Researcher: The target, a PH domain-containing protein from [Clostridium] fimetarium, has this sequence: MCIWLMFEEFTPISLKLSNNQIVAEHLKVEYAINIDDIKEIKIITQLPRTQKRMGTGMDKLEKGSFSVDGYGDCDLCLNPQNKTFIVVTTASNTYFLSDEDNAVTQKVYEEVEKSNIIYH

The starting design is a 78-residue minibinder: HNLSSEEIIEKAERRREMARMIVHIQEQIYMPIMEKLMKERDEAEKKGDKKEVERVERKMMEVFLIMRAYLEKLRAAV

The two are predicted to dock like this:
């Protein structure tokens, strides 16, 4: 048994807005996405199939580089048992993110949509 | 919807505080104890002292199980 895996298992994931960025955090800041760099943000309720490339894949946590059906290689920080996820596309990457609480994920999406200059 | 907005924010803040507490416990309590025990186990393995290796591994399992039970309680409180 890996002596540090329980801290990954029991530490909640966090998704928030801070300093004009979407910040995805688990133990440390995993991704910080400048809202100005976002080409598209959408909310989904069904996570496509994922395959781990590099990172952590557990029942309640997918973090790191994954192949996502229909999207190719993406960066994840989410709980695959959640019902709500955001998909954030920049020029160079696609992120699949969630908070531990579906309502928080929804709220981050709504705030980004209100303030986001999506084109250019 | 509006009635839940402050509850959503407050709950999220409590979870973030718990996450910081878990990181602190990992860094300041759990890892120092386990690093010491792993060192003791490695030294015993080097000497071929199978009884000491077994004793240290039992202690490591005990520390792991105690910490897991504590983390489960923390997680349930949020």
């Amino acid at each position: 048994m890996c002596i540090w895996l329980m801290f990954e298992e029991f530490t909640p994931i966090s998704l928030k807005l801070s300093n004009n960025q979407i910040v995805a955090e688990h133990l440390k800041v995993e991704y910080a996405i400048n809202i100005d760099d976002i080409k598209e943000i959408k909310i989904i309720t069904q996570l496509p199939r994922t395959q781990k490339r590099m990172g952590t894949g557990m029942d309640k946590l997918e973090k790191g580089s994954f192949s996502v059906d229909g999207y190719g290689d993406c960066d994840l920080c989410l709980n695959p048992q959640n019902k709500t996820f955001i998909v954030v596309t920049t020029a160079s990457n696609t992120y699949f993110l969630s908070d531990e609480d579906n309502a928080v994920t929804q709220k981050v999406y709504e705030e980004v949509e209100k303030s986001n200059i999506i084109y250019h | 919807h509006n009635l839940s907005s402050e509850e959503i924010i407050e709950k999220a803040e409590r979870r973030r505080e718990m996450a910081r507490m878990i990181v602190h416990i990992q860094e300041q309590i759990y890892m120092p104890i386990m690093e010491k025990l792993m060192k003791e186990r490695d030294e015993a393995e080097k000497k071929g002292d199978k009884k000491e290796v077994e004793r240290v591994e039992r202690k490591m399992m005990e520390v792991f199980l105690i910490m897991r039970a504590y983390l489960e309680k923390l997680r349930a409180a949020v």

Where does it sit?

Modeller: Its two helices cover a hydrophobic stretch of the target from Met1 to Pro12, bordered by charged residues including Glu9, Lys60, Asp99, Glu100, Asp101 and Lys107. All structures and changes in binding here are computed, not measured.

Researcher: What does the step Tyr30→Lys + Phe64→Tyr + Leu71→Arg do to the binder?

Modeller: The original residues together cover target Met1, Ile3, Met6, Phe7 and Phe10. The step is predicted to impair binding severely, leaving no reliable placement. Burying charges against hydrophobic surface is the likely cost.

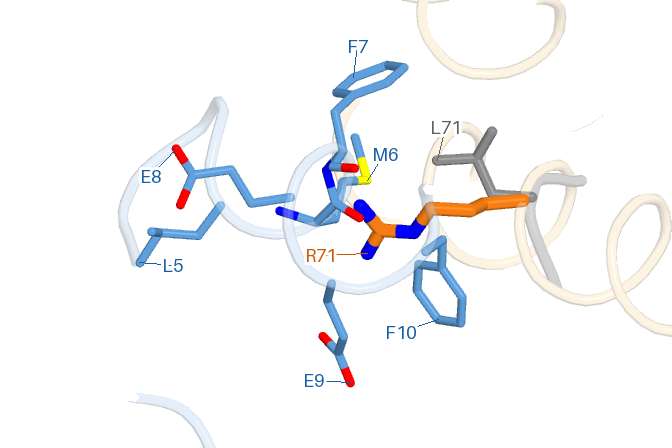
Leu71→Arg overlaid on the earlier pose near target Met6, Phe7 and Phe10, with the old side chain gray, the new orange and target residues blue. These views use one predicted model apiece and draw its polar contacts as dashes; the text goes by what most predictions agree on, which may be fewer bonds.

Researcher: And Phe64→Tyr alone?

Modeller: Phe64 touches target Met1 and Met6. This substitution is predicted to improve binding and gives us a new reference, the design that later steps build on. Tyrosine keeps those contacts and reaches target Ile3, while binder Arg68 pairs with target Glu9; both probably help.

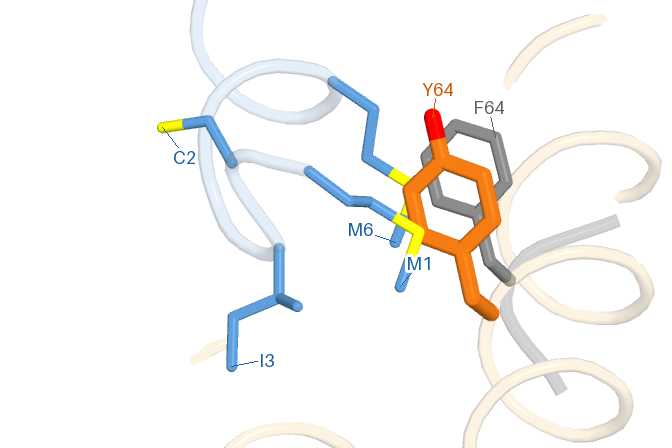
Phe64→Tyr beside target Met1, Ile3 and Met6.

Researcher: Ala19→Leu + Met61→Phe?

Modeller: Ala19 rests against target Pro12, Met61 against target Met1. The calculation strongly disfavors the pair and finds no convincing complex. Either larger side chain may fit poorly.

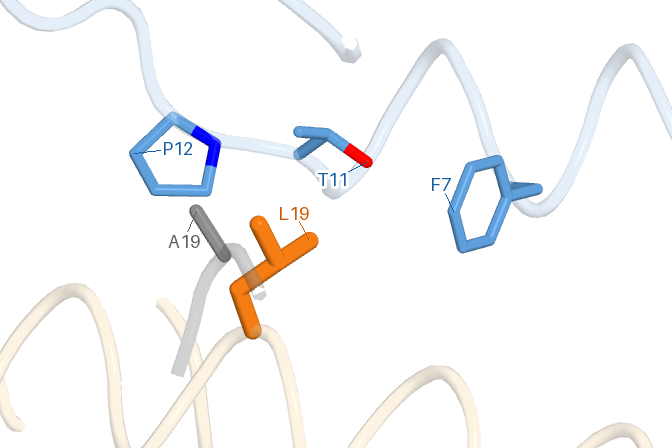
Ala19→Leu near target Phe7, Thr11 and Pro12.

Researcher: Arg20→Tyr + Gln26→Ala + Glu27→Lys?

Modeller: Only Gln26 has a steady partner, target Phe7. The step is predicted to stabilize the complex and becomes the reference. Tyr20 lies against target Thr11 and Pro12, and Lys27 meets target Phe7, which Ala26 only grazes. Broader coverage may explain the gain.

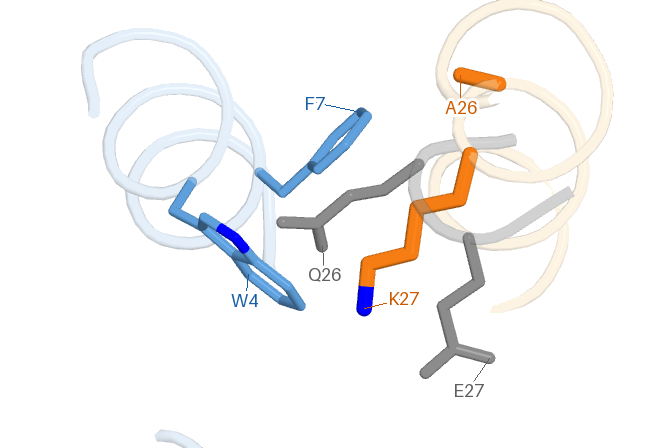
Gln26→Ala + Glu27→Lys near target Trp4 and Phe7, with the old binder overlaid on the new pose.

Researcher: Ser5→Glu + Ala19→Lys?

Modeller: Ser5 hydrogen-bonds to target Lys107, and Ala19 touches target Pro12. Predicted to be helpful, both enter the reference. Glu5 forms a salt bridge with target Lys107, and Lys19 with target Glu100. These attractions apparently outweigh placing Glu5 near target Glu110.

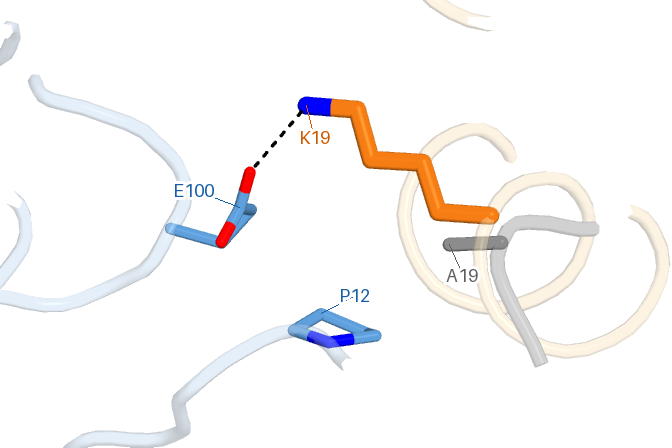
Ala19→Lys beside target Pro12 and Glu100.

Researcher: Met60→Arg + Leu71→Ala + Arg75→Trp?

Modeller: Met60 grazes target Met1, the other two touch target Phe10, and Arg75 also pairs with target Glu100. This is predicted to be harmful. Contact with target Phe10 persists, but the lost salt bridge or alanine's smaller surface may cost something.

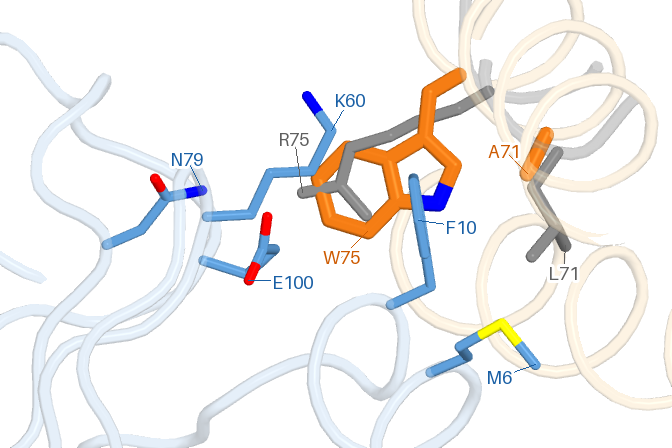
Leu71→Ala + Arg75→Trp near target Phe10, Lys60 and Glu100.

Researcher: Ile9→Phe + Glu72→Leu + Arg75→Met?

Modeller: Ile9 touches target Val104 and Lys107, while Glu72 and Arg75 pair with target Lys60 and Glu100, respectively. Predicted binding hardly changes, so the reference stays. Phe9 retains target Val104, and Leu72 and Met75 retain target Phe10. Removing Arg75's repulsion with target Lys60 may offset the lost salt bridges.

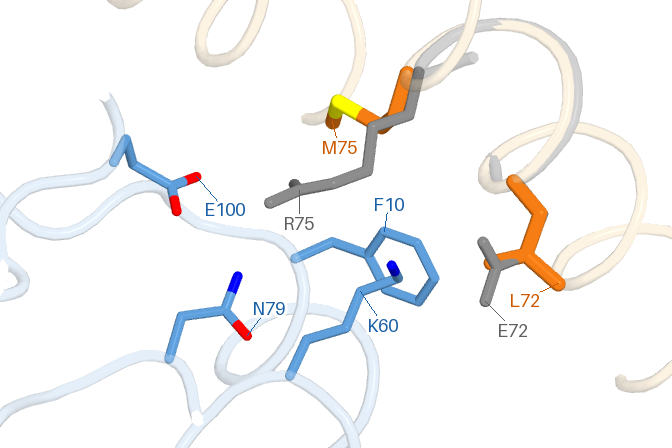
Glu72→Leu + Arg75→Met near target Phe10, Lys60 and Glu100.

Researcher: Met31→Ile + Lys50→Glu?

Modeller: Met31 contacts target Ile3 and Phe7; Lys50 has no lasting partner. The pair is predicted to be harmless, without benefit, and is not kept. Neither new residue steadily engages the target, but binder Tyr30 settles against target Ile3, Met6 and Phe7, perhaps compensating.

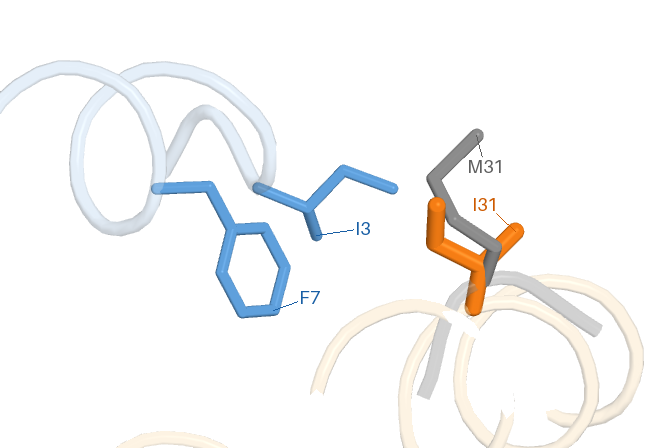
Met31→Ile near target Ile3 and Phe7.

Researcher: What about Met31→Ile + Lys50→Glu + Tyr70→Leu?

Modeller: Met31 again starts on target Ile3 and Phe7, and the others lack steady target contacts. The calculation favors this combination, which becomes the reference. Ile31 meets target Trp4, and binder Tyr30 hydrogen-bonds to the backbone of target Ile3. Comparison with the previous step points to Leu70, which stays off the interface and may act through helix packing.

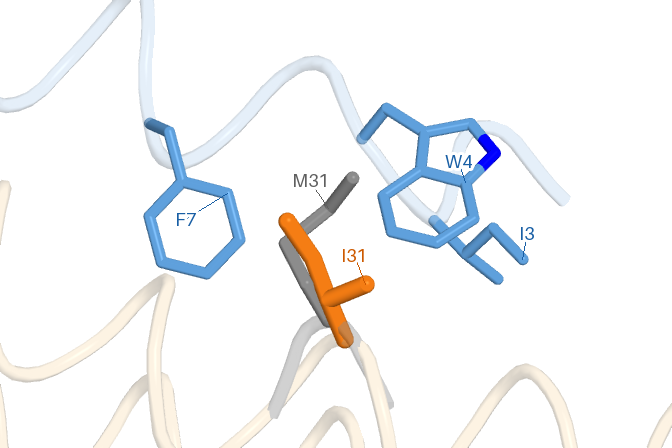
Met31→Ile near target Ile3, Trp4 and Phe7.

Researcher: Met61→Val?

Modeller: Met61 lies against target Met1. The substitution is predicted to be neutral and is not adopted. Valine nearly loses that contact, but binder Tyr64 picks it up, possibly balancing the loss.

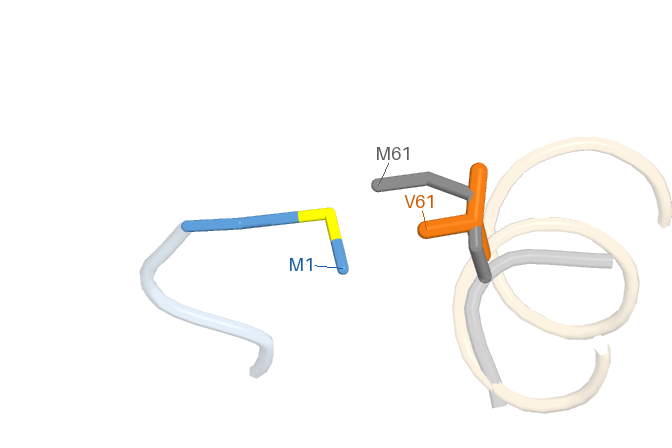
Met61→Val beside target Met1.

Researcher: Arg16→Gln + Arg75→Lys?

Modeller: Arg16 touches target Pro12 and Ser14, hydrogen-bonds to target Ile13's backbone and pairs with target Asp99. Arg75 pairs with target Glu100. The step is predicted to destabilize the complex greatly, with no dependable pose. Losing Arg16's network is a plausible cause, though it is not isolated.

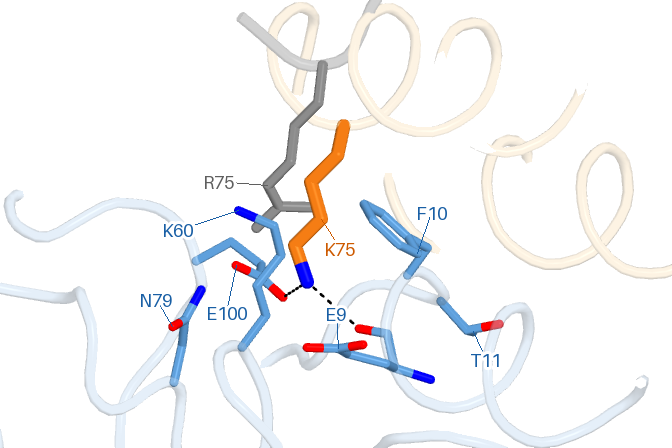
Arg75→Lys near target Phe10, Lys60 and Glu100.

Researcher: Ala12→Lys + Tyr30→Phe?

Modeller: Ala12 touches target Asp101. Tyr30 bonds to target Ile3's backbone and contacts target Trp4, Met6 and Phe7. Binding is predicted to be badly impaired. Phe30, lacking the hydroxyl, only brushes target Phe7, and Lys12 touches target Asp101 without a salt bridge. The lost hydrogen bond or crowding by lysine could be responsible.

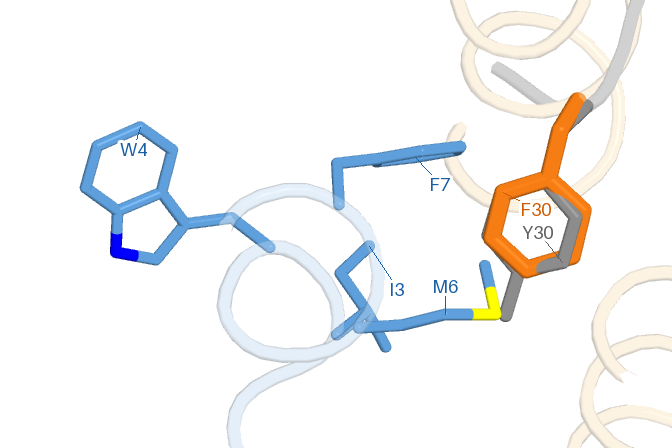
Tyr30→Phe near target Ile3, Trp4, Met6 and Phe7.

Researcher: Ile9→Thr + Lys19→His + Val23→Ile?

Modeller: Ile9 contacts target Val104 and Lys107, Lys19 pairs with target Glu100, and Val23 touches target Phe7 and Phe10. This is strongly disfavored by the calculation, and no trustworthy arrangement emerges. Mostly uncharged histidine probably forfeits the salt bridge, though the other substitutions may contribute.

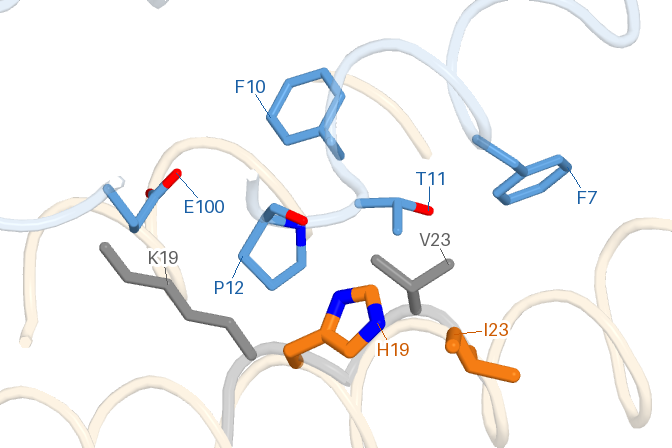
Lys19→His + Val23→Ile overlaid on the earlier pose near target Phe7, Phe10, Pro12 and Glu100.

Researcher: Val23→Phe + Arg75→Gln?

Modeller: Val23 sits against target Phe7 and Phe10, Arg75 against target Phe10, Lys60 and Glu100. The pair is predicted to be very harmful. Phe23 adds target Thr11, and Gln75 bonds to target Phe10's backbone, but binder Tyr20 loses target Thr11 and binder Tyr30 its hydrogen bond. The bulky ring may displace its neighbors.

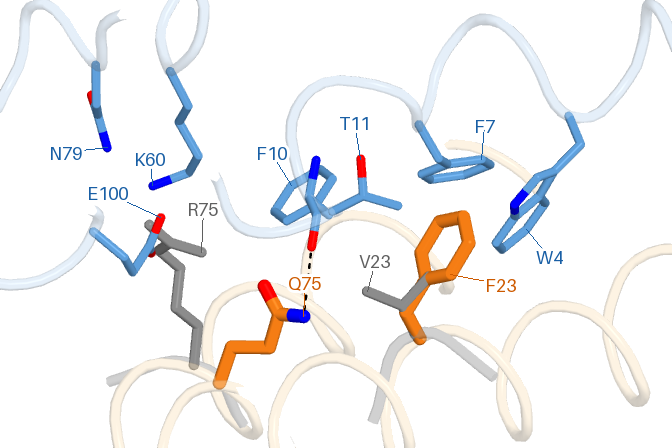
Val23→Phe + Arg75→Gln near target Phe7, Phe10, Thr11 and Glu100.

Researcher: Tyr64→Leu + Arg75→Phe?

Modeller: Tyr64 touches target Ile3 and Met6. Arg75 lies on target Phe10, attracted by target Glu100 but close to the target's positive Lys60. The step is predicted to improve binding and becomes the reference. Leu64 adds target Met1, and Phe75 keeps target Phe10 without the charge conflict. Better hydrophobic packing seems to outweigh losing both the salt bridge and binder Tyr30's hydrogen bond.

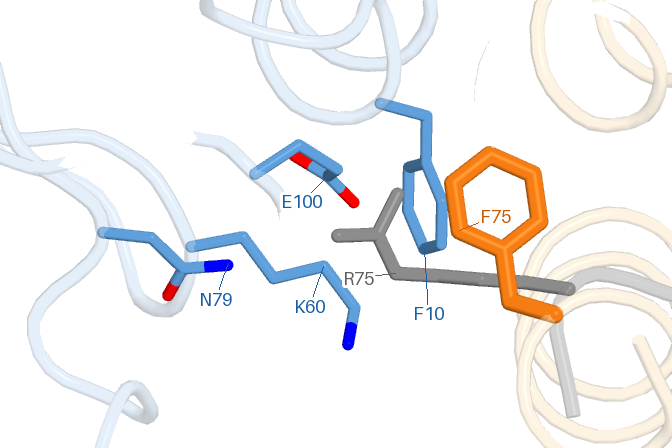
Arg75→Phe near target Phe10, Lys60 and Glu100.

Researcher: Ile9→Met + Tyr30→Trp + Arg68→Lys?

Modeller: Ile9 touches target Val104 and Lys107, Tyr30 now only grazes target Ile3, and Arg68 pairs with target Glu9 and Asp59. The complex is predicted to be destabilized. Contacts at binder positions 9 and 30 change little, but Lys68 misses target Asp59, and binder Glu72 loses its pairing with target Lys60. Lysine may be unable to sustain arginine's network.

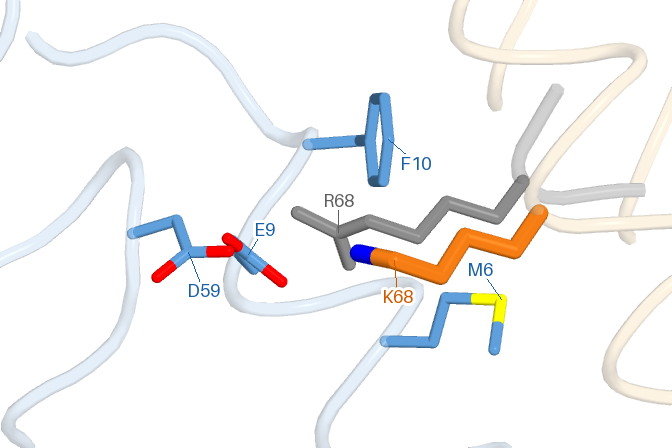
Arg68→Lys near target Met6, Glu9, Phe10 and Asp59.

Researcher: Val23→Ile + Ala26→Thr + Ile31→Arg?

Modeller: Val23 contacts target Phe10, Ala26 target Phe7, and Ile31 target Trp4 and Phe7. The calculation disfavors this step. Ile23 and Thr26 both touch target Phe7, but Arg31 only skims target Trp4, suggesting that lost hydrophobic cover contributes.

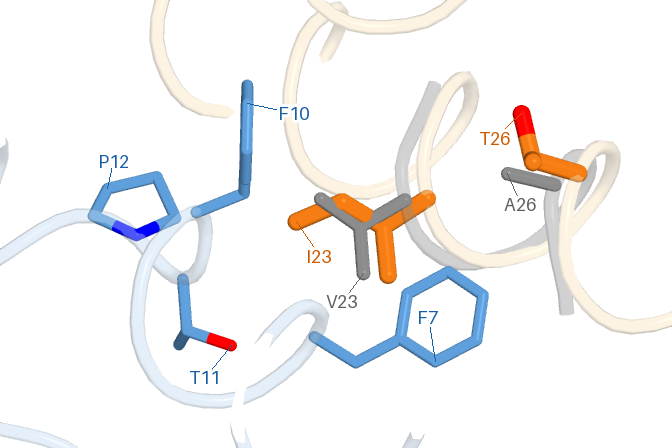
Val23→Ile + Ala26→Thr near target Phe7 and Phe10.

Researcher: Arg15→Leu + Lys19→Arg + Ala26→Ile?

Modeller: Arg15 and Lys19 pair with target Asp101 and Glu100, respectively, and Ala26 touches target Phe7. The step is predicted to impair binding sharply, with no credible placement. Removing Arg15's charge or crowding target Phe7 might explain it, but there are no contacts to judge from.

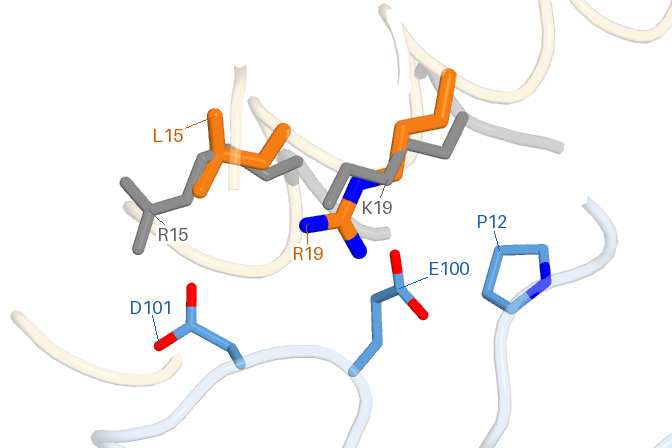
Arg15→Leu + Lys19→Arg overlaid on the earlier pose near target Pro12, Glu100 and Asp101.

Researcher: Which design comes out best overall?

Modeller: The reference established by Tyr64→Leu + Arg75→Phe, which is predicted to bind far better than the start: HNLSEEEIIEKAERRREMKYMIVHIAKQIYIPIMEKLMKERDEAEKKGDEKEVERVERKMMEVLLIMRALLEKLFAAV

It carries Ser5→Glu + Ala19→Lys + Arg20→Tyr + Gln26→Ala + Glu27→Lys + Met31→Ile + Lys50→Glu + Phe64→Leu + Tyr70→Leu + Arg75→Phe.

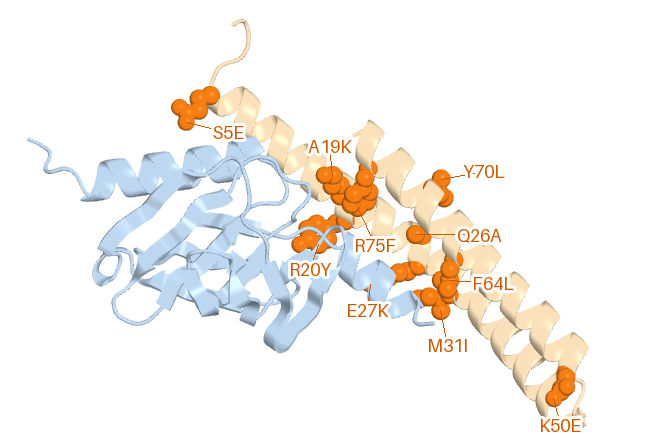
The final complex, with the target pale blue, the binder pale orange and side chains that differ from the start as orange spheres.

Researcher: What does this target want from a binder?

Modeller: The predictions favor hydrophobic cover in the center. Binder Ile31, Met34, Leu64 and Met67 cover the target from Met1 to Phe7, binder Val23, Leu71 and Phe75 surround target Phe10, and binder Tyr20 lies on target Thr11 and Pro12. Away from the interface, leucine is favored at binder position 70, at least alongside Ile31 and Glu50.

At the rim they favor complementary charges: binder Arg15, Arg16 and Lys19 against the target's acidic Asp99 to Asp101, binder Arg68 against target Glu9 and Asp59, and binder Glu5 against target Lys107.

They disfavor steps that strip the binder's charge from positions 15, 16 or 19, put charge at 30, 31 or 71, or enlarge 12, 23 or 26. Those substitutions all come in combinations, so each individual warning remains an inference.